# A minibinder against a Pseudomonas DUF3509 domain-containing protein

Target sequence: MSTDPRQKIEHLIRLSAGTTGFQGRTVRLDNGHIALCTSTYNYSQDDETRHLVAERIALLWNLARSIPTDQLSQLALLPRPRT

Starting design, a 94-residue minibinder: GPVTINLPDGVKVILFKGPGKLVVVLLSEDYKNPDVDVRLIKKTKTSRTFLIDVDYIDKNGNKVLIKIRIRVDKKDKNKVTILSIKKSVKKKKQ

Computed backbone of the complex, before any changes:
Amino acid sequence: MSTDPRQKIEHLIRLSAGTTGFQGRTVRLDNGHIALCTSTYNYSQDDETRHLVAERIALLWNLARSIPTDQLSQLALLPRPRT
Amino acid sequence: GPVTINLPDGVKVILFKGPGKLVVVLLSEDYKNPDVDVRLIKKTKTSRTFLIDVDYIDKNGNKVLIKIRIRVDKKDKNKVTILSIKKSVKKKKQ
């Protein structure tokens, strides 16, 4: 298996993400090896808000699925549309 | 930078900006279905105490539960003290 981080990320960006665990506050990748959550420290302390954040993170991961991270970084540098 | 807590069995818990923003759990290939949560449970004038809850399925199908208590310095978020790590295993019925 390749030890090159860029080759390793190619596998991960093809995975889908979902909310799970702790009443949907965990975001997990579909291969079952990576999970993340946000903290109560600086923002909303209620569990529903953290669940909604987890859902948004999973949605964004899935919208960007299979798009190389450096391409996403270039898109983030583009000006935002005006109102 | 991030702070890494290396647990036995090749499980890593990674804290970005202390536990204040993001916690990531990485499992070895033999384990699956990680869940993670972080809660602030105590505040003092100089520190914050967090409980990190992790669970996953081990290679034998047993559910493993890990509770990590950490103290983060208020002034230096990279100054993290591990207060306890408690592991319990719920054996899968065969």

The site centres on a target strand running from Ile34 to Ser39, flanked by loops bearing Phe22 and Tyr41 and by the positive side chains of Arg25, Arg28 and Arg50. The binder's third strand pairs with this strand through backbone hydrogen bonds, while its fourth and fifth strands meet the surrounding residues.

All structures and outcomes here are model predictions, and experiments might show different effects on binding. Each variant is built from, and compared with, the working design, the best one up to that point.

## The central strand and its flanks

Val36His weakens the modelled interaction. The binder's valine rests against target Ala35, Leu36 and Cys37, and its backbone forms a hydrogen bond with target Thr26. The variant cannot be placed reliably, but a larger, polar ring probably suits this nonpolar patch poorly. Valine stays.

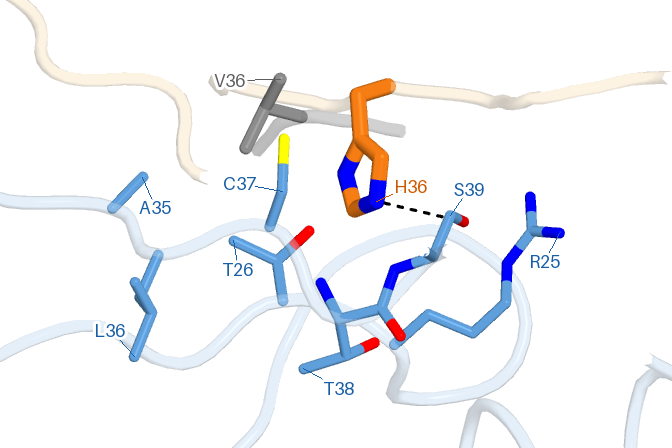
Val36His near target Thr26, Ala35, Leu36 and Cys37, with the old side chain in gray, the new one in orange and target residues in blue. In every panel, a dashed line is a polar contact in that particular model; the description keeps to bonds found in a majority of the models.

Lys32Thr ranks about level with the working design and is not kept. The loop lysine only grazes target Gly32, so it may have little to lose, although the variant's placement is uncertain.

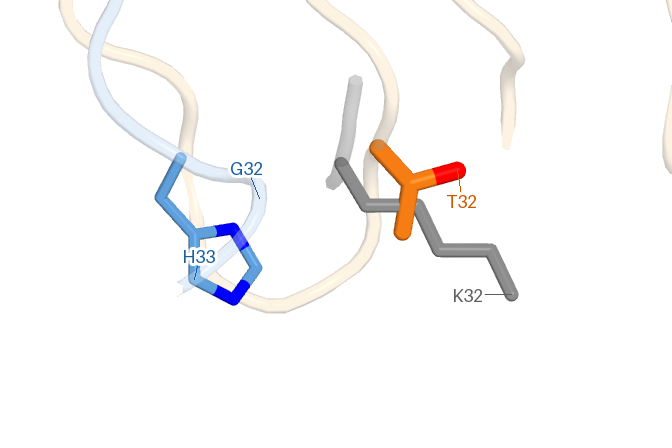
Lys32Thr beside target Gly32 and His33.

With Asp55Glu, the modelled interaction gets stronger. The aspartate on the binder's fifth strand hardly reaches target Phe22, whereas glutamate lies against it. The charge is unchanged, so the extra methylene probably helps by adding reach. This variant becomes the working design.

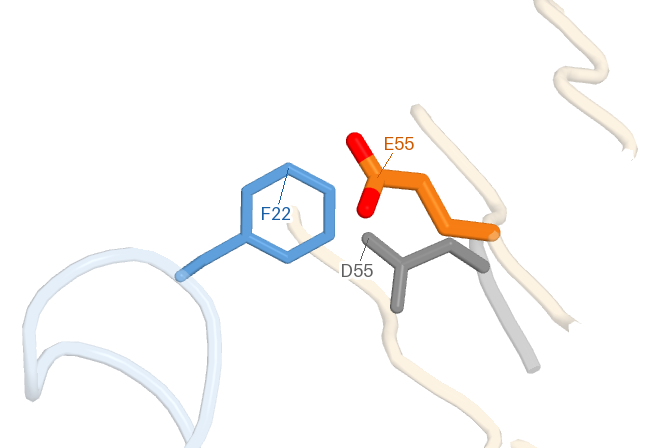
Asp55Glu beside target Phe22.

## In and around the binder's fourth strand

Arg39Ala ranks far lower. Binder Arg39 forms a salt bridge with target Asp47, though it also lies close to the like charges of target Arg25 and Arg50. Alanine leaves no dependable bound structure, suggesting that the long, charged side chain contributes more than the repulsion costs.

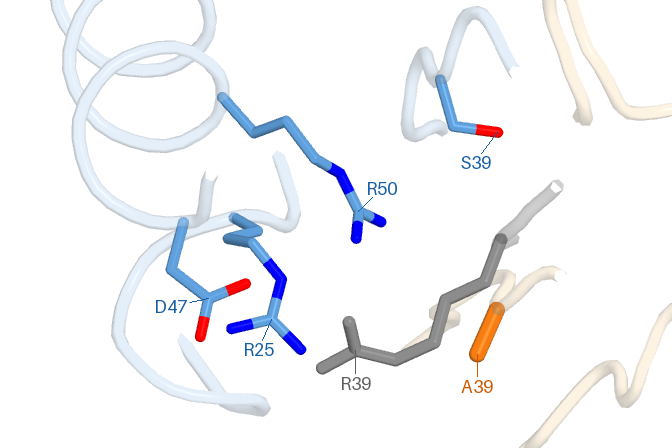
Arg39Ala among target Arg25, Asp47 and Arg50.

Together, Asn33Leu and Val36Tyr make the modelled interaction much weaker. Binder Asn33 leans on target Arg28 and shares a backbone hydrogen bond with target Gly32, while binder Val36 covers the central strand. The new arrangement is unresolved. Tyrosine may be too bulky, as histidine seems to be, but the two mutations' effects cannot be separated.

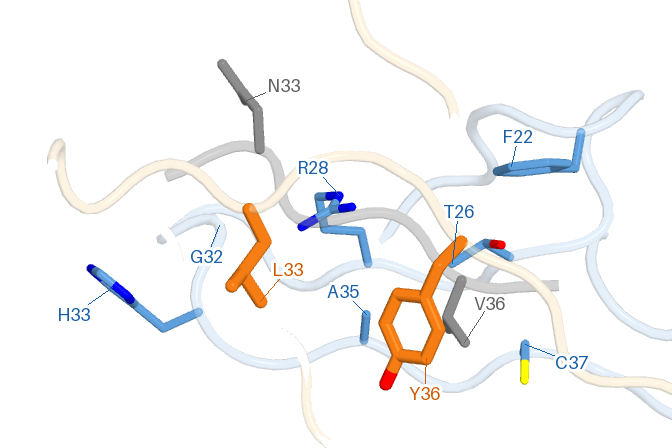
Val36Tyr and Asn33Leu with target Thr26, Arg28, Gly32, Ala35 and Cys37.

The variant combining Val23Ser and Pro34Arg also ranks far lower. In the working design, Val23 now only brushes target Leu36 and Cys37, and Pro34 sits against target His33. These modest contacts do not explain the drop, and the variant has no trustworthy placement. Losing a strand-favoring valine or a loop-stiffening proline could disturb the binder's own shape.

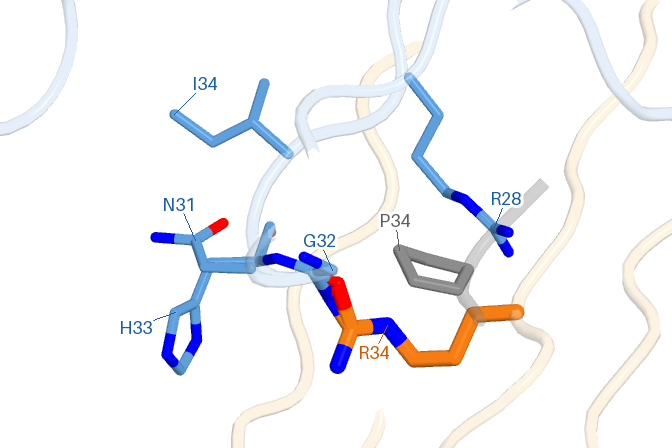
Pro34Arg near target Arg28, Gly32 and His33.

Asp37Tyr sharply weakens the modelled interaction. The binder's aspartate touches target Phe22 and forms salt bridges with target Arg25 and Arg50. Where tyrosine would sit is unclear, but a bulky neutral ring cannot replace that charge pairing, which probably accounts for the loss.

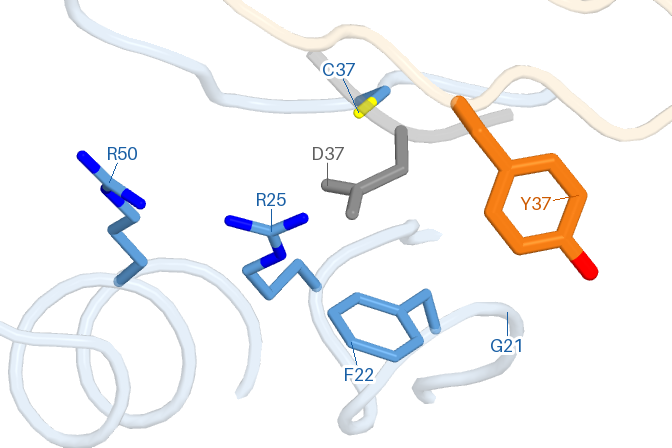
Asp37Tyr among target Phe22, Arg25 and Arg50.

Leu40Ser ranks far below the working design. The leucine makes only glancing contact with target Tyr41, too little to explain the result, and the serine variant finds no well-defined position. Leucine's nonpolar bulk may support the local structure.

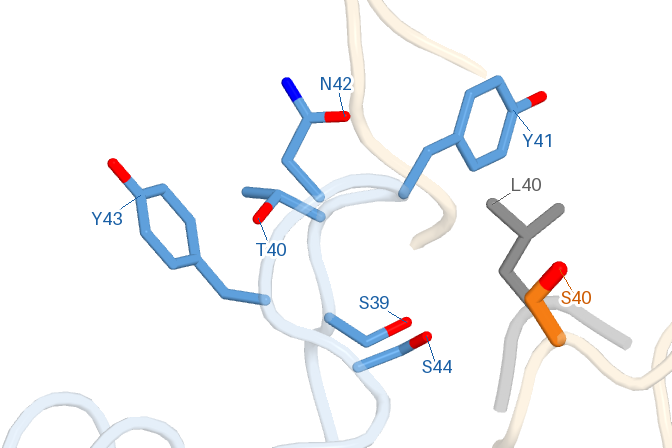
Leu40Ser beside the target segment from Ser39 to Ser44.

With Arg39Lys and Arg48Lys, the modelled interaction becomes much weaker. Binder Arg39 pairs with target Asp47, and binder Arg48 lies against target Tyr41. Lysine preserves both charges, yet no reliable complex emerges. Arginine's flat guanidinium group, suited to stacking and hydrogen bonding, may matter at either position or both. The working design still carries only Asp55Glu.

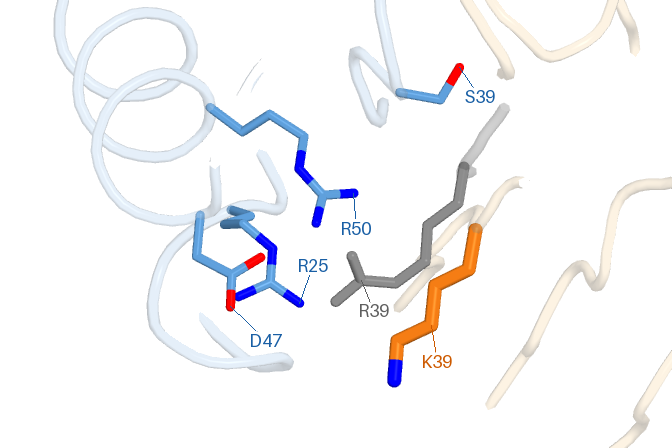
Arg39Lys among target Arg25, Asp47 and Arg50.

## The strand pairing and the aromatic loops

Lys21Leu ranks far higher and becomes the working design. The lysine in this binder loop scarcely meets target Ser39. Leucine forms a backbone hydrogen bond with that residue and settles against target Tyr41. Nearby, the backbone of binder Gly20 gains a hydrogen bond to the same tyrosine, and binder Leu22 meets target Thr38. A nonpolar side chain beside the aromatic ring plausibly helps the loop extend the strand pairing.

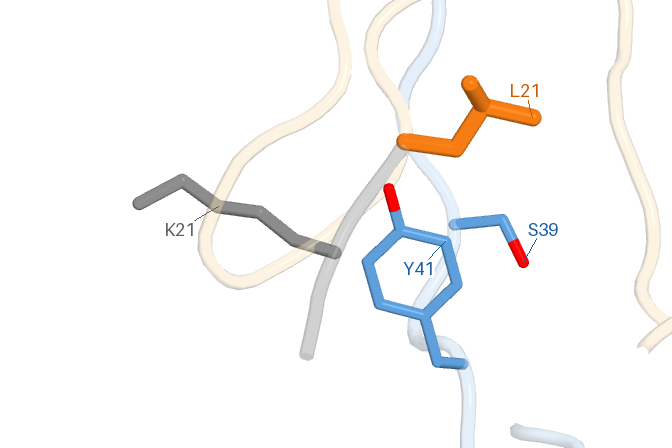
Lys21Leu near target Ser39 and Tyr41, with the old binder laid onto the new pose.

Asp53Ser leaves the modelled interaction about as strong as before and is not adopted. Both side chains contact target Phe22, so a negative charge seems unnecessary here. The backbone of binder Asn33 gains a hydrogen bond to target Arg28, without evident benefit.

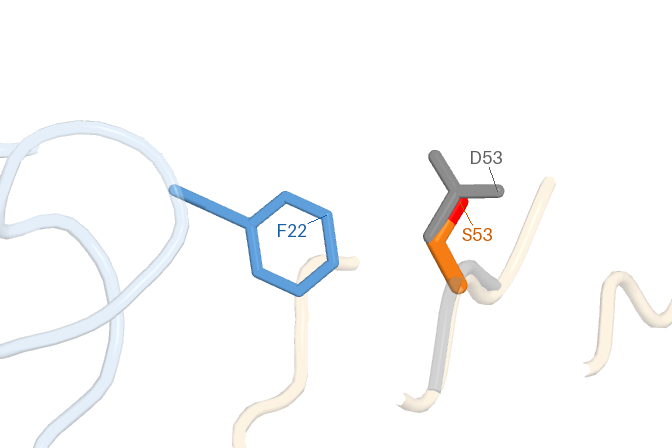
Asp53Ser beside target Phe22.

The ranking also holds steady with Val23Leu. Either residue makes a backbone hydrogen bond with target Cys37. Binder Val72 and Asp73 gain contacts with target Tyr41, while binder Gly20 and Leu21 lose theirs and binder Leu22 parts from target Thr38. These gains and losses may cancel, and valine is retained.

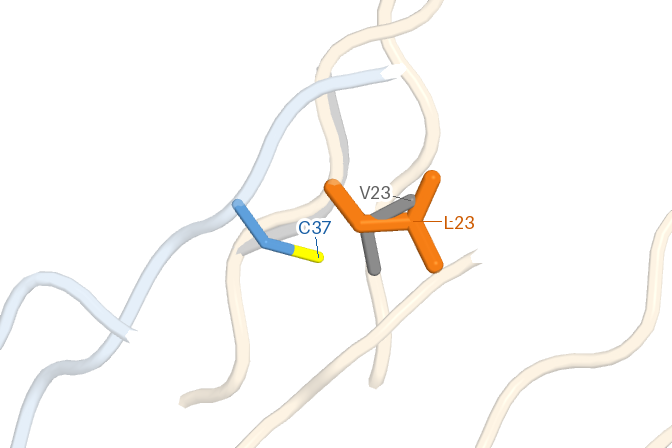
Val23Leu beside target Cys37.

Asp53Met makes no appreciable difference to the modelled interaction. Methionine lies against target Phe22 just as aspartate and serine do, which suggests that this position tolerates a range of size and polarity. Aspartate remains.

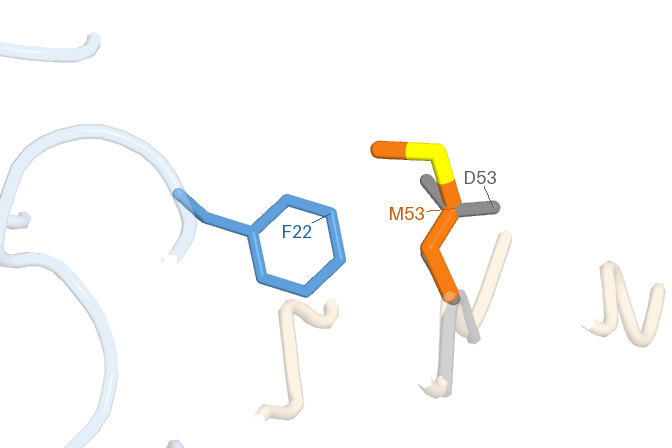
Asp53Met beside target Phe22.

Leu15Ile with Val24Ile ranks about the same, and neither is carried forward. Before and after, binder position 15 has no lasting contact with the target, and position 24 only skims target Ile34, Ala35 and Leu36. A backbone hydrogen bond appears from binder Asn33 to target Arg28 as one from binder Gly20 to target Tyr41 disappears, apparently an even trade.

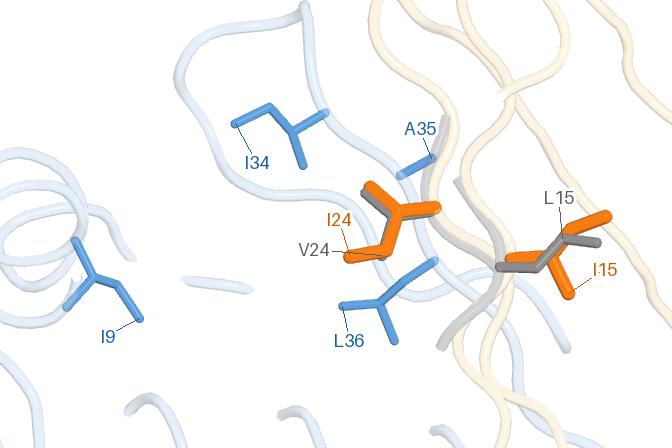
Val24Ile and Leu15Ile with target Ile9, Ile34, Ala35 and Leu36.

Lys17Pro and Asn33Gly together strengthen the modelled interaction, and both enter the working design. Proline, like the lysine it replaces, is only marginally in contact with target Tyr41. Glycine gives up asparagine's packing against target Arg28 and its backbone bond with target Gly32, and instead bonds to that arginine through its backbone.

The other end of the pairing also shifts. Binder Leu22 takes over from Leu21 both the backbone bond with target Ser39 and the packing against target Tyr41. Binder Leu21 now meets target Thr40, and binder Gly20 loses its bond to the tyrosine. Proline restricts a backbone and glycine frees it, so the gain may reflect a better-fitting chain path, though neither mutation can be credited alone.

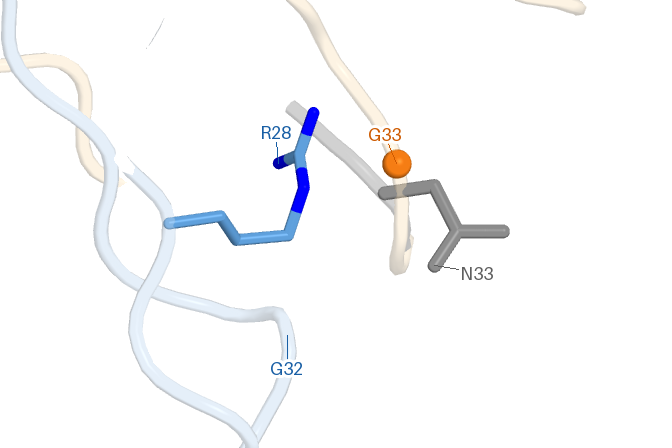
Asn33Gly near target Arg28 and Gly32.

Phe50Leu ranks lower and is set aside. The binder's phenylalanine spans target Ser39 and Tyr41, while leucine reaches only the tyrosine. The backbone bond with target Ser39 reverts from binder Leu22 to Leu21, and other contacts of the adjoining loop rearrange. The broad ring probably helps hold this end of the interface in place.

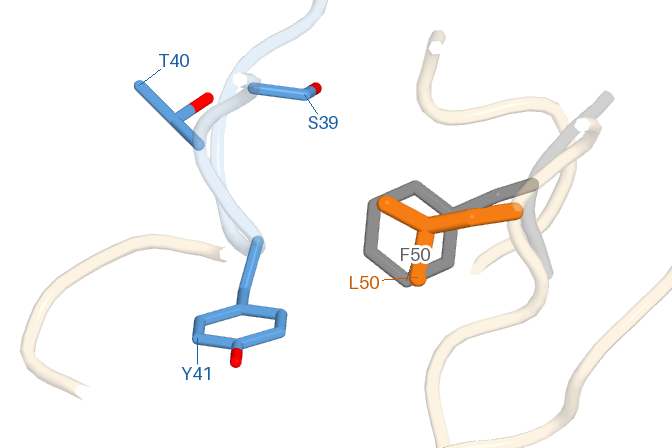
Phe50Leu beside target Ser39, Thr40 and Tyr41.

## The interface as a whole

The best design carries Lys17Pro, Lys21Leu, Asn33Gly and Asp55Glu. It ranks far higher than the start, and its interface is predicted with confidence.

Final sequence: GPVTINLPDGVKVILFPGPGLLVVVLLSEDYKGPDVDVRLIKKTKTSRTFLIDVEYIDKNGNKVLIKIRIRVDKKDKNKVTILSIKKSVKKKKQ

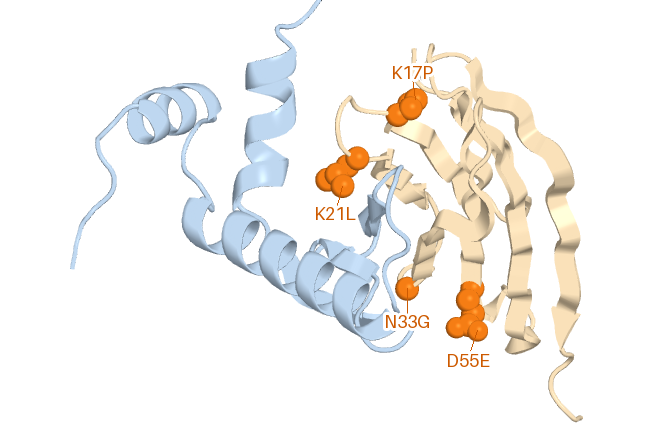
The final complex, with the target in pale blue, the binder in pale orange and side chains that differ from the start as orange spheres.

The predictions favor a binder that pairs along the target's central strand. In the final design, the backbones of Leu22, Val24, Leu26 and Ser28 bond with target Ser39, Cys37, Ala35 and His33, respectively. Near target Tyr41, leucine is preferred to lysine at binder position 21, and phenylalanine to leucine at 50. A compact, nonpolar Val36 covers the target strand, while the binder's acidic Asp35 pairs with target Arg28 and its Asp37 with target Arg25 and Arg50. Glutamate at binder position 55 reaches target Phe22, and binder Pro17 and Gly33 are favored as a pair.

The predictions also favor keeping binder Leu40 and Arg39, although the latter ends up against target Arg50 without its earlier salt bridge. Binder position 53 is tolerant, and 23 accepts valine or leucine. The changes to avoid are a bulky ring at 36, tyrosine in place of the acid at 37, and short side chains at 39 or 40, along with two combinations: lysines at 39 and 48, and serine at 23 with arginine at 34.